# Side-chain swaps in a nanobody against a DUF2170 family protein

The target was a DUF2170 family protein from Cellvibrionaceae: MPTKKAASNQPKSSAHYQREFRKRLREQGLVKKEAWIIPENGKLLSLVEKELRLHIEPPTLGNAGQLVGDAMLSHNPPSWTIEKLYEALLTTDLATSELATFTVLNEDNTLEVTLHELGDLPLLLTIAGQQMLVEAVLWAVTDVNDTAEFDAAILRTHKYFPLSTIGVETFSDGNDYYTVFGALSTNSLLANIVLEIETLGVNVIQAANAYSHFLKDCIKKEGFLIDDIESAL

The starting binder was a nanobody (VHH): QVQLQESGGGLVQAGGSLRLSCAASGTTFFIFRMGWYRQAPGKEREFVATITRAGRTDYADSVKGRFTISRDNAKNTVYLQMNSLKPEDTAVYYCAVALTMLVGLRYWGQGTQVTVSS

In silico complex, binder last:
């Protein structure tokens, strides 16, 4: 709703300013179109109008719904914090079907995700600036027999894990761990965050299977528990 | 790197109770699984109980209903509440941890003696 016109504007009429405004829009190559809509969709139409002024590529016939979705995202994108994401995740099928539980850690910076059907596999979701990381620990660097050989294998093969990659992270104990992780924008759709969580869970187990032959022999004898991995699958 | 310190063992009469504690230090942010094993003289080490970070527990049949495992994730500490103790429970009790789900129990404590007199 525009504000009431102030009486302090003396020099030129409202009709004059409207003509100049429409002239400027036509000079930008814009055209006026009118639509009949139900009243509740007025704000949505305004959002779409802003997008239609900004897009330089015309939409195709088959993607009008995509344009409307883009308009909503560009105006009201989620700017995730751990708190907001926690509350949103509680509404997803992951939470309502009890496939995952979510716990806020270290007050505001980290969310723990527990994937129950994968043997209570713990994932960490962290937000720092514009980046969200979803990650799982694979194993310690010291568990690997030849780290140069393993690192070379990872660099050549990590792209075959969808939506995940593999890296090394130093944790608070000062030790290095291989992690499987995905990186997302803090403006990502909730559905994409859920997909990342689900995909990472499967990928970390598959990575463990694919790379377990790089582990030290003492690790393979003592504690690579096939039963836990099979139970998680 | 990971160091485990058990405490709470001792001598107790049959039917009595003890609570064992094990604090892990020098650890990562995540310890996936913590557990208790025991070894009686002349016998092999046997499983007693485990607990995951999410709280999923498992018990040996011989201790179900009498022993309760719990953990405090903020302190990286696992507890074993042992009730209705029997002379057969006499053993050295060992704490063990697995840092990740994908590699089994890697770190063991030095043990604490539990003796149950009849």
């Amino acid at each position: 709703m525009p504000t009431k016109k102030a009486a302090s504007n003396q020099p030129k009429s409202s009709a004059h300013y409207q003509r100049e405004f429409r002239k400027r829009l036509r000079e930008q190559g814009l055209v006026k179109k009118e639509a009949w809509i139900i009243p509740e969709n007025g704000k949505l139409l305004s959002l779409v109008e802003k997008e239609l002024r900004l897009h330089i590529e015309p939409p195709t016939l088959g993607n009008a719904g995509q344009l409307v979705g883009d308009a909503m995202l560009s105006h009201n994108p989620p700017s995730w914090t751990i708190e907001k994401l926690y509350e949103a995740l509680l509404t997803t099928d992951l939470a309502t079907s009890e496939l995952a539980t979510f716990t806020v850690l270290n007050e505001d910076n980290t969310l723990e995700v527990t994937l129950h059907e994968l043997g209570d596999l713990p994932l960490l979701l962290t937000i720092a600036g514009q980046q969200m990381l979803v990650e799982a620990v694979l194993w310690a660097v010291t568990d690997v027999n030849d780290t140069a050989e393993f690192d070379a294998a990872i660099l050549r093969t990590h792209k075959y894990f969808p939506l995940s990659t593999i890296g090394v992270e130093t944790f608070s104990d000062g030790n290095d761990y291989y992690t499987v992780f995905g990186a997302l924008s803090t403006n990502s759709l909730l559905a994409n965050i859920v997909l990342e969580i689900e995909t990472l869970g499967v990928n970390v187990i598959q990575a463990a299977n694919a790379y377990s032959h790089f582990l030290k022999d003492c690790i393979k004898k003592e504690g690579f528990l096939i039963d836990d991995i099979e139970s998680a699958l | 790197q990971v160091q485990l310190q058990e405490s709470g063992g001792g001598l107790v009469q049959a039917g009595g109770s003890l609570r064992l504690s094990c604090a892990a230090s020098g650890t990562t942010f995540f310890i996936f699984r913590m557990g208790w094993y025991r070894q009686a003289p002349g016998k092999e080490r046997e499983f007693v109980a485990t607990i995951t970070r999410a709280g999923r527990t498992d018990y040996a049949d011989s201790v179900k209903g009498r022993f309760t495992i719990s953990r405090d994730n903020a302190k990286n500490t696992v507890y074993l509440q042992m009730n209705s103790l029997k002379p057969e429970d006499t053993a050295v009790y060992y704490c063990a941890v697995a840092l990740t789900m994908l590699v089994g129990l890697r770190y063991w404590g030095q043990g604490t003696q539990v003796t149950v007199s009849s």

Residues were numbered sequentially along each chain, without an antibody numbering scheme. The site combined hydrophobic strand and helix surfaces with several acidic side chains. The binder's CDR1 laid phenylalanines on target P122 and L124, while CDR3 reached target L138, W139, A208 and I219. Binder arginines R33, R53, R56 and R106 formed salt bridges with target D228, E112, D120 and D143, respectively.

All structures and binding effects here were computed, and only experiments could confirm them. Each mutant was compared with the baseline, the best design up to that point.

## L102→Y

The swap L102→Y in CDR3 was predicted to be harmless but no improvement. Leucine had rested against target L138, A208 and I229. Tyrosine kept these neighbors and added target L121, W139, V204 and I205. The pocket evidently had room for a ring, but wider contact brought no clear gain, and the starting design remained the baseline.

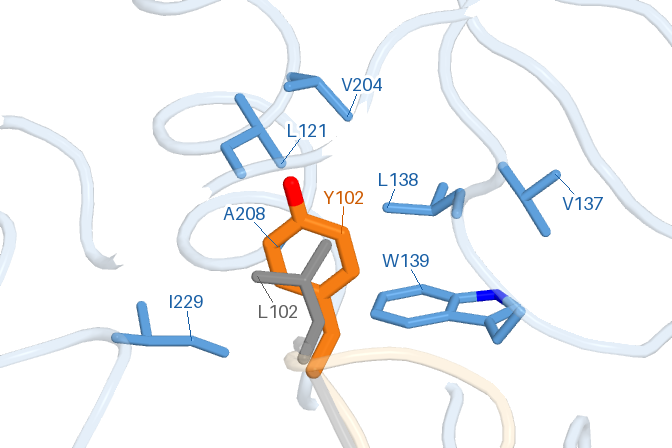
L102→Y, with the old side chain in gray, the new one in orange, and target residues including L138, W139 and A208 in blue. Here and below, any dashes link polar atoms that lie close in one sampled model; some don't hold up in repeat predictions, and the text doesn't count them.

## L105→V

L105→V in CDR3 was predicted to strengthen binding. Leucine had no consistent partner, whereas valine settled against target G223 and F224. Binder T50 also reached F224, and binder Y37 and T52 gained hydrogen bonds to the target's G223 backbone and D120, respectively. The shorter side chain may have let the surfaces fit more closely. This mutant became the baseline.

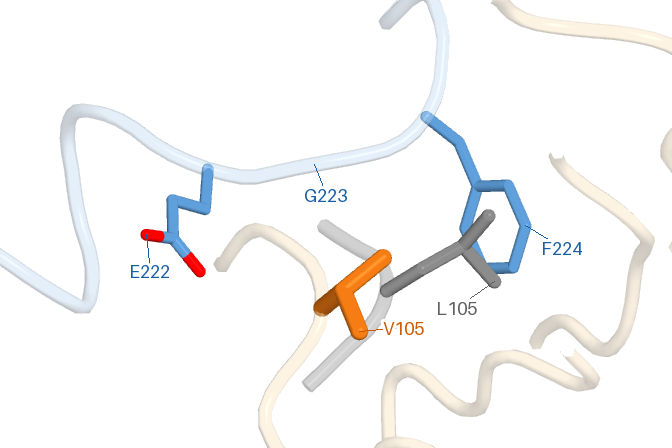
L105→V beside target E222, G223 and F224.

## G104→E

The CDR3 mutant G104→E scored far below the baseline. Glycine had brushed target I219 and G223, while glutamate only grazed target I226 as the binder shifted position. Despite some new contacts elsewhere, binder Y37 lost its hydrogen bond to target G223, and binder A98 left target F224. A long, charged side chain probably fitted this part of the loop poorly.

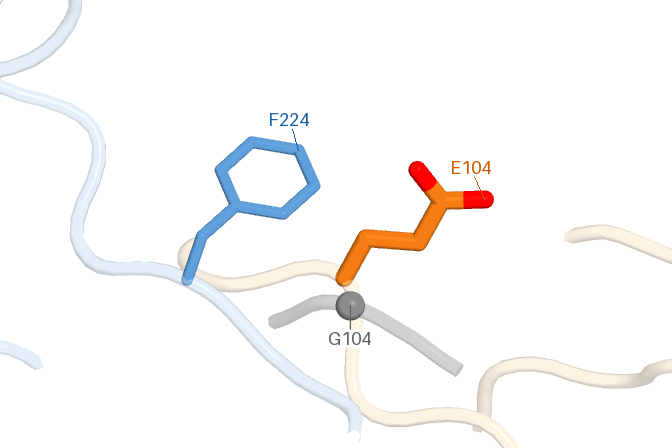
G104→E near target F224, with the old binder overlaid on the new pose.

## M101→V

With M101→V in CDR3, the nanobody was predicted to bind much more weakly. Methionine had lain against target G119, L121 and I229. The mutant could not be placed reliably on the target, so its contacts were unknown. Short, branched valine may have lacked the reach and flexibility to cover this nonpolar surface.

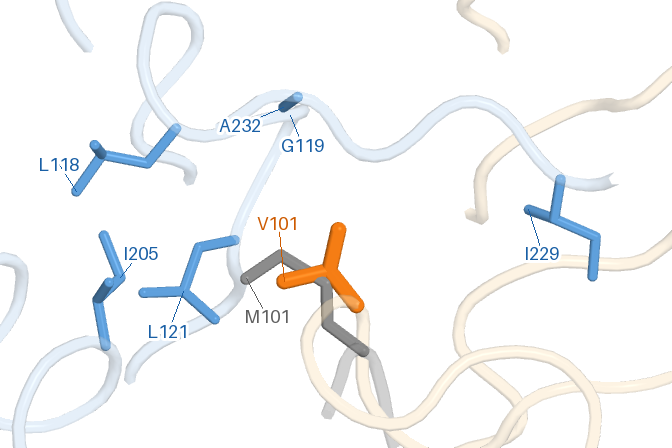
M101→V with target residues including G119, L121 and I229.

## A98→G and G104→E

Together, the CDR3 swaps A98→G and G104→E were predicted to be very harmful. E104 met target L225 and formed a main-chain hydrogen bond with target G223. However, G98 lost alanine's contact with target F224, as did binder R33 and T50. Weaker packing around that ring may have mattered, but G104→E had already scored poorly alone, leaving the effect of A98→G uncertain.

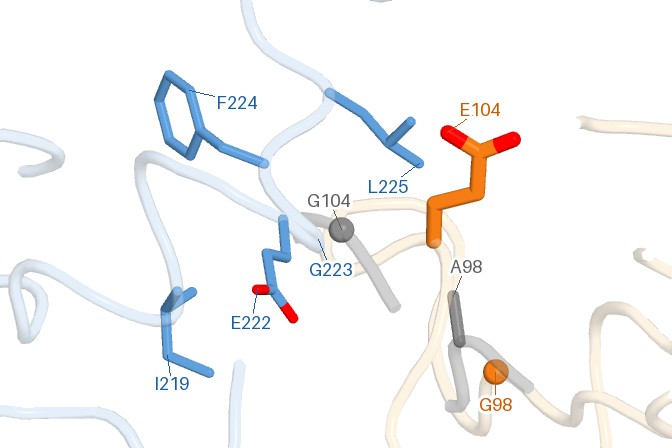
A98→G and G104→E near target G223, F224 and L225.

## F30→I and L99→A

Pairing F30→I in CDR1 with L99→A in CDR3 was predicted to weaken binding. F30 had covered target V137 and F171, but isoleucine found no lasting contact. Position 99 only skimmed target Y177 before and after, and the binder as a whole moved. Loss of the aromatic ring was a plausible cause, although the two swaps were not separated.

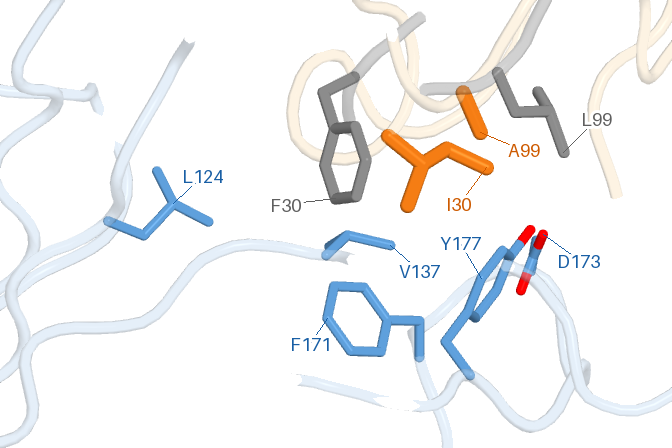
F30→I and L99→A near target V137, F171 and Y177.

## V97→I

V97→I, at the base of CDR3, scored below the baseline. Valine had lightly touched target F224, and isoleucine made no regular contact. Neighboring binder residues A96 and A98 lost their packing on F224, although binder G104 gained a backbone hydrogen bond to it. The added bulk may have disturbed how the loop was supported.

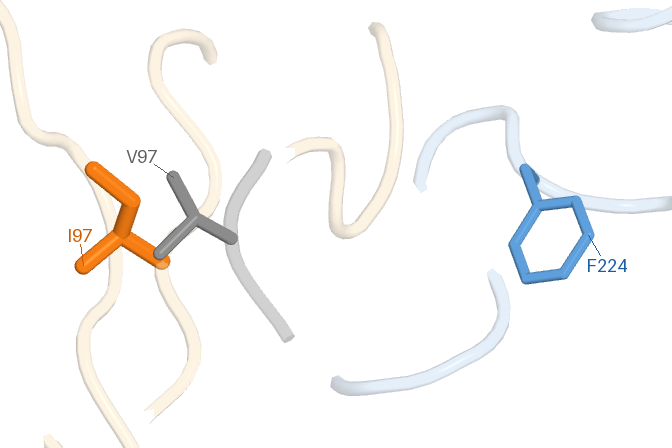
V97→I and target F224.

## F30→A

The CDR1 swap F30→A was predicted to weaken binding greatly. It removed the ring that had lain on target V137 and F171, and no dependable bound arrangement emerged. Along with the earlier isoleucine mutant, this suggested that smaller aliphatic groups could not replace phenylalanine on this patch.

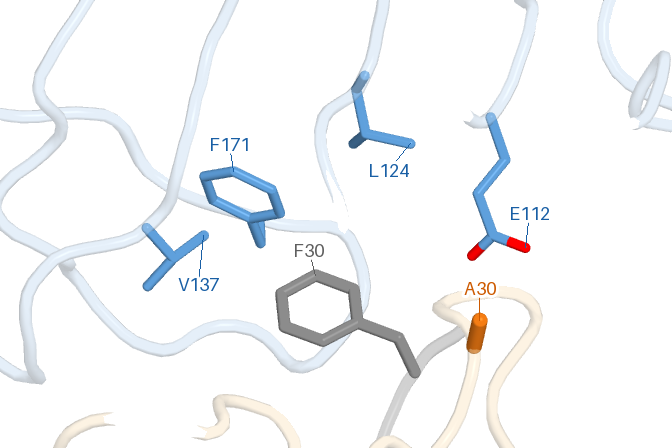
F30→A with target E112, L124, V137 and F171.

## R106→V

R106→V in CDR3 was predicted to be very harmful. Arginine had made a salt bridge to target D143, hydrogen-bonded to target T142 and leaned on target I219. The mutant's position on the target was uncertain. Valine offered neither charge nor side-chain hydrogen bonding, which likely explained the decline.

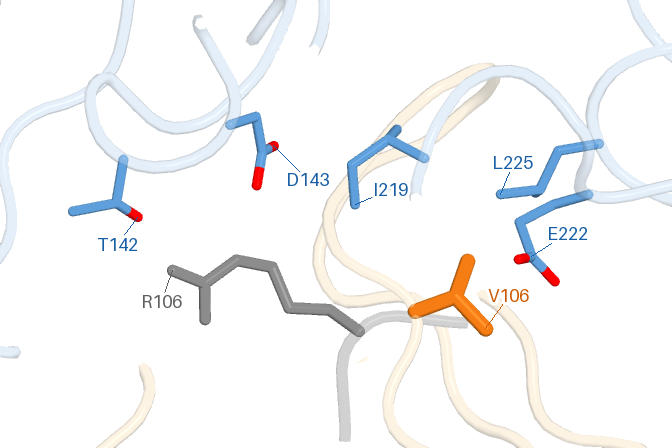
R106→V near target T142, D143 and I219.

## T27→R and R53→N

The mutant carrying T27→R in CDR1 and R53→N in CDR2 scored far below the baseline. Position 27 exchanged a faint contact with target D173 for packing on target S172. At position 53, a neutral hydrogen bond replaced the salt bridge to target E112. Binder F30 also moved from target V137 and F171 to P122, and binder T100 lost its hydrogen bond to the target L138 backbone. The lost charge pair may have contributed, but neither swap was tested alone.

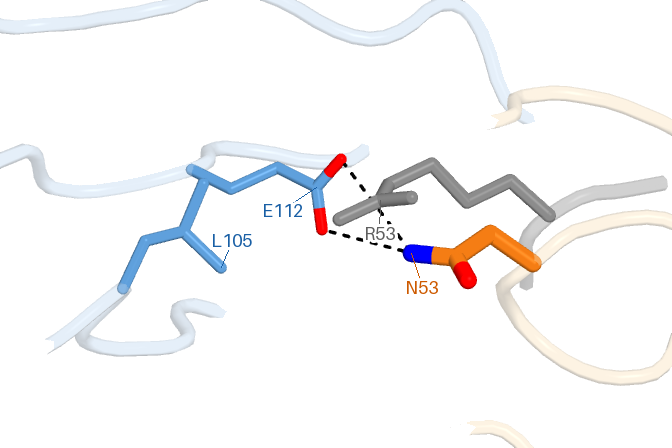
R53→N beside target L105 and E112.

## R56→K

With R56→K in CDR2, binding was predicted to be much weaker. Arginine had formed a salt bridge with target D120 and a hydrogen bond to the target H116 backbone. Lysine preserved the charge, yet yielded no trustworthy complex. Arginine's broad guanidinium group, which can bond in several directions at once, probably supplied something that charge alone could not.

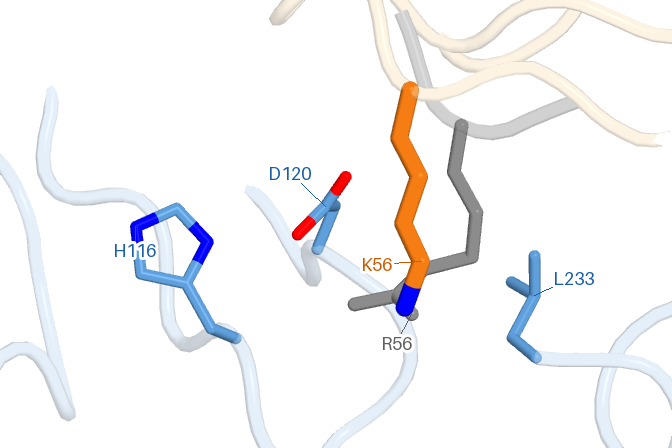
R56→K with target H116, D120 and L233.

## R56→S and V105→I

Combining R56→S in CDR2 with V105→I in CDR3 was predicted to be harmful. Serine scarcely reached target D120, and isoleucine lost valine's contacts with target G223 and F224 as the binder repositioned. The missing salt bridge was a likely contributor, but the share of each swap was unresolved.

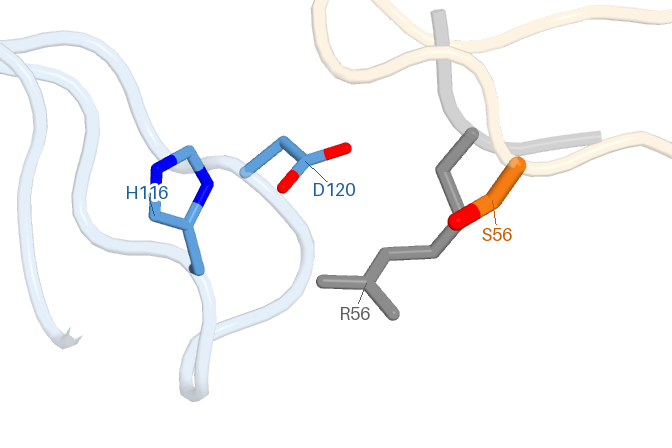
R56→S beside target H116 and D120.

## G104→Y

G104→Y in CDR3 scored far below the baseline. Glycine had sat just within reach of target I219 and G223, and the tyrosine mutant found no convincing placement. Since both glutamate and tyrosine fared badly, the loop probably depended on glycine's small size or backbone freedom.

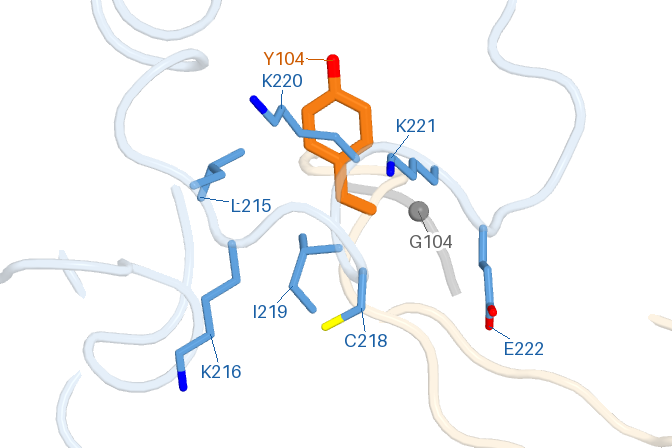
G104→Y overlaid on the earlier design's pose, near target L215, I219 and E222.

## T52→V

T52→V in CDR2 was predicted to be helpful. Replacing the hydroxyl with a methyl group reduced a hydrogen bond with target D120 to a glancing contact. Binder R56 switched its backbone partner from target H116 to G119, while binder Y37 and T50 lost contact with target G223 and F224, respectively. These changes did not readily explain the gain. The mutant, which also carried V105, became the baseline.

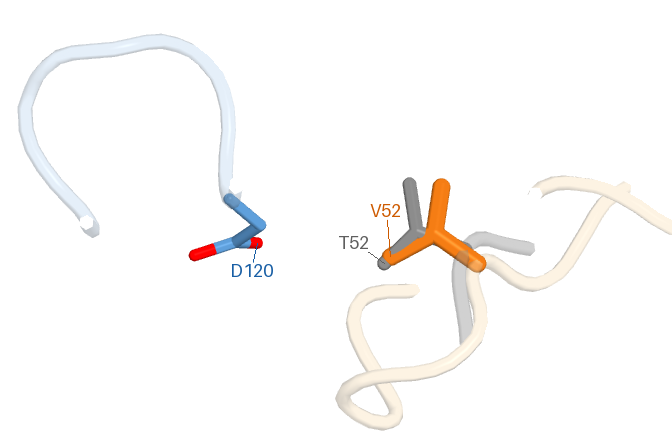
T52→V beside target D120.

## L102→W and V105→I

With L102→W and V105→I in CDR3, the nanobody was predicted to bind more tightly. L102 had contacted target L138 and A208. Tryptophan added target L121, W139, V204 and I205, plus a hydrogen bond to the target V137 backbone. I105 pressed against target F224, which valine had only brushed in this baseline, and binder G104 gained a main-chain hydrogen bond with target I219.

Tryptophan may have suited the pocket by filling it while making a hydrogen bond that tyrosine had not, although neither swap could be credited alone. Both were carried into the new baseline.

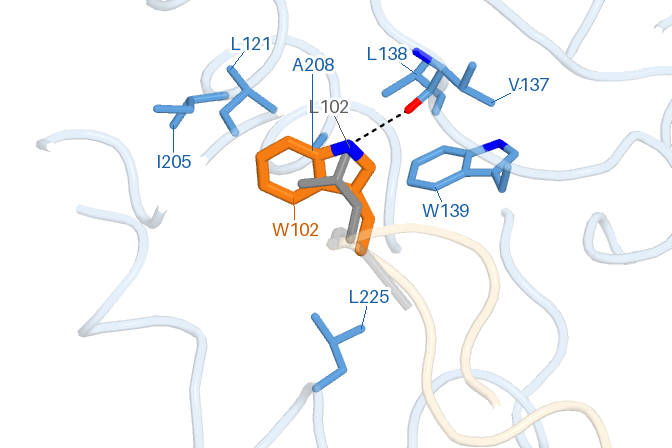
L102→W among target L121, V137, L138, W139, I205 and A208.

## F32→D

F32→D in CDR1 was predicted to weaken binding sharply. Phenylalanine had rested on target P122, whereas aspartate held no stable contact. Binder W102 gained a hydrogen bond to the target L138 backbone, but this did not compensate. A small, charged group was probably a poor substitute for an aromatic face against proline.

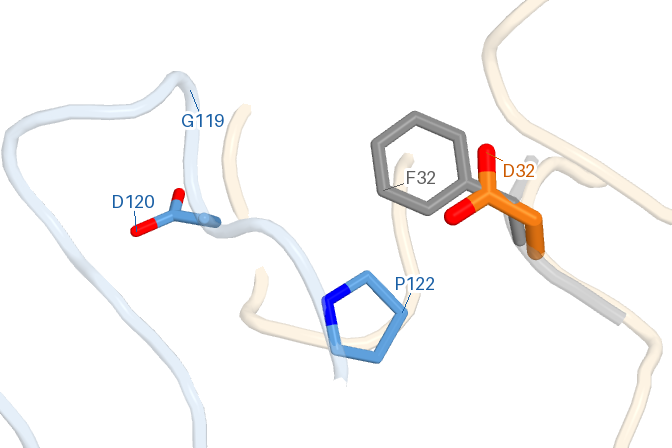
F32→D near target G119, D120 and P122.

## R56→Y

The CDR2 mutant R56→Y scored far below the baseline. Arginine had paired with target D120 and hydrogen-bonded to the target G119 backbone. With tyrosine, the complex could not be modeled with confidence. As with lysine and serine, the replacement presumably lacked arginine's combination of charge, reach and bonding geometry.

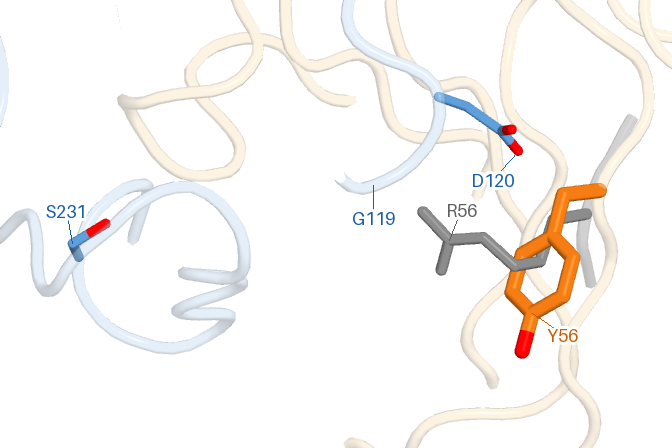
R56→Y with target G119, D120 and S231.

## The resulting design

The best design carried T52→V, L102→W and L105→I, the last reached by way of valine. It scored far above the starting nanobody, and its interface was predicted with confidence.

Its sequence was: QVQLQESGGGLVQAGGSLRLSCAASGTTFFIFRMGWYRQAPGKEREFVATIVRAGRTDYADSVKGRFTISRDNAKNTVYLQMNSLKPEDTAVYYCAVALTMWVGIRYWGQGTQVTVSS

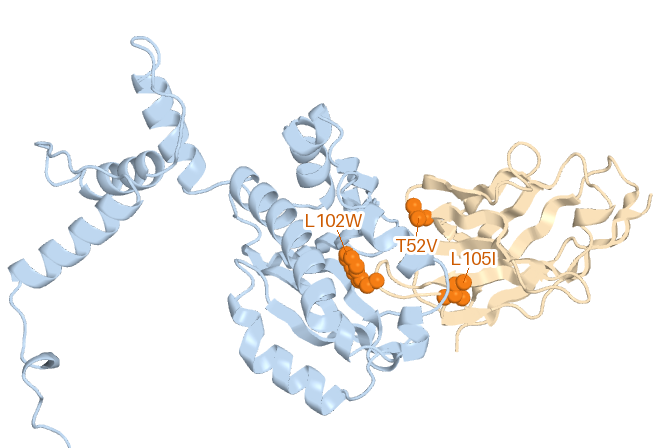
The final complex, with the target in pale blue, the binder in pale orange and side chains that differ from the start as orange spheres.

## What the predictions favored

The predictions favored a hydrophobic CDR3, with flexible methionine at 101 against target L121 and tryptophan at 102 in the pocket around target L138 and W139. That tryptophan was accompanied by isoleucine at 105 on target F224, a position where valine had also improved on leucine. Phenylalanines were preferred at binder 30 and 32, covering target V137, F171 and P122, and valine was preferred to threonine at binder 52.

Around this core, the target's acidic residues were best matched by arginine, most clearly at binder 56 for D120 and 106 for D143, and probably at 53 for E112. Binder R33 also paired with target D228 but was never varied.

The changes to avoid were replacing those tested arginines, even with lysine at 56, shortening M101, removing the rings at 30 or 32, and adding bulk at V97 or G104. Extra contacts alone did not ensure a predicted gain, and several mutants that made new ones scored lower while losing others, often around target F224.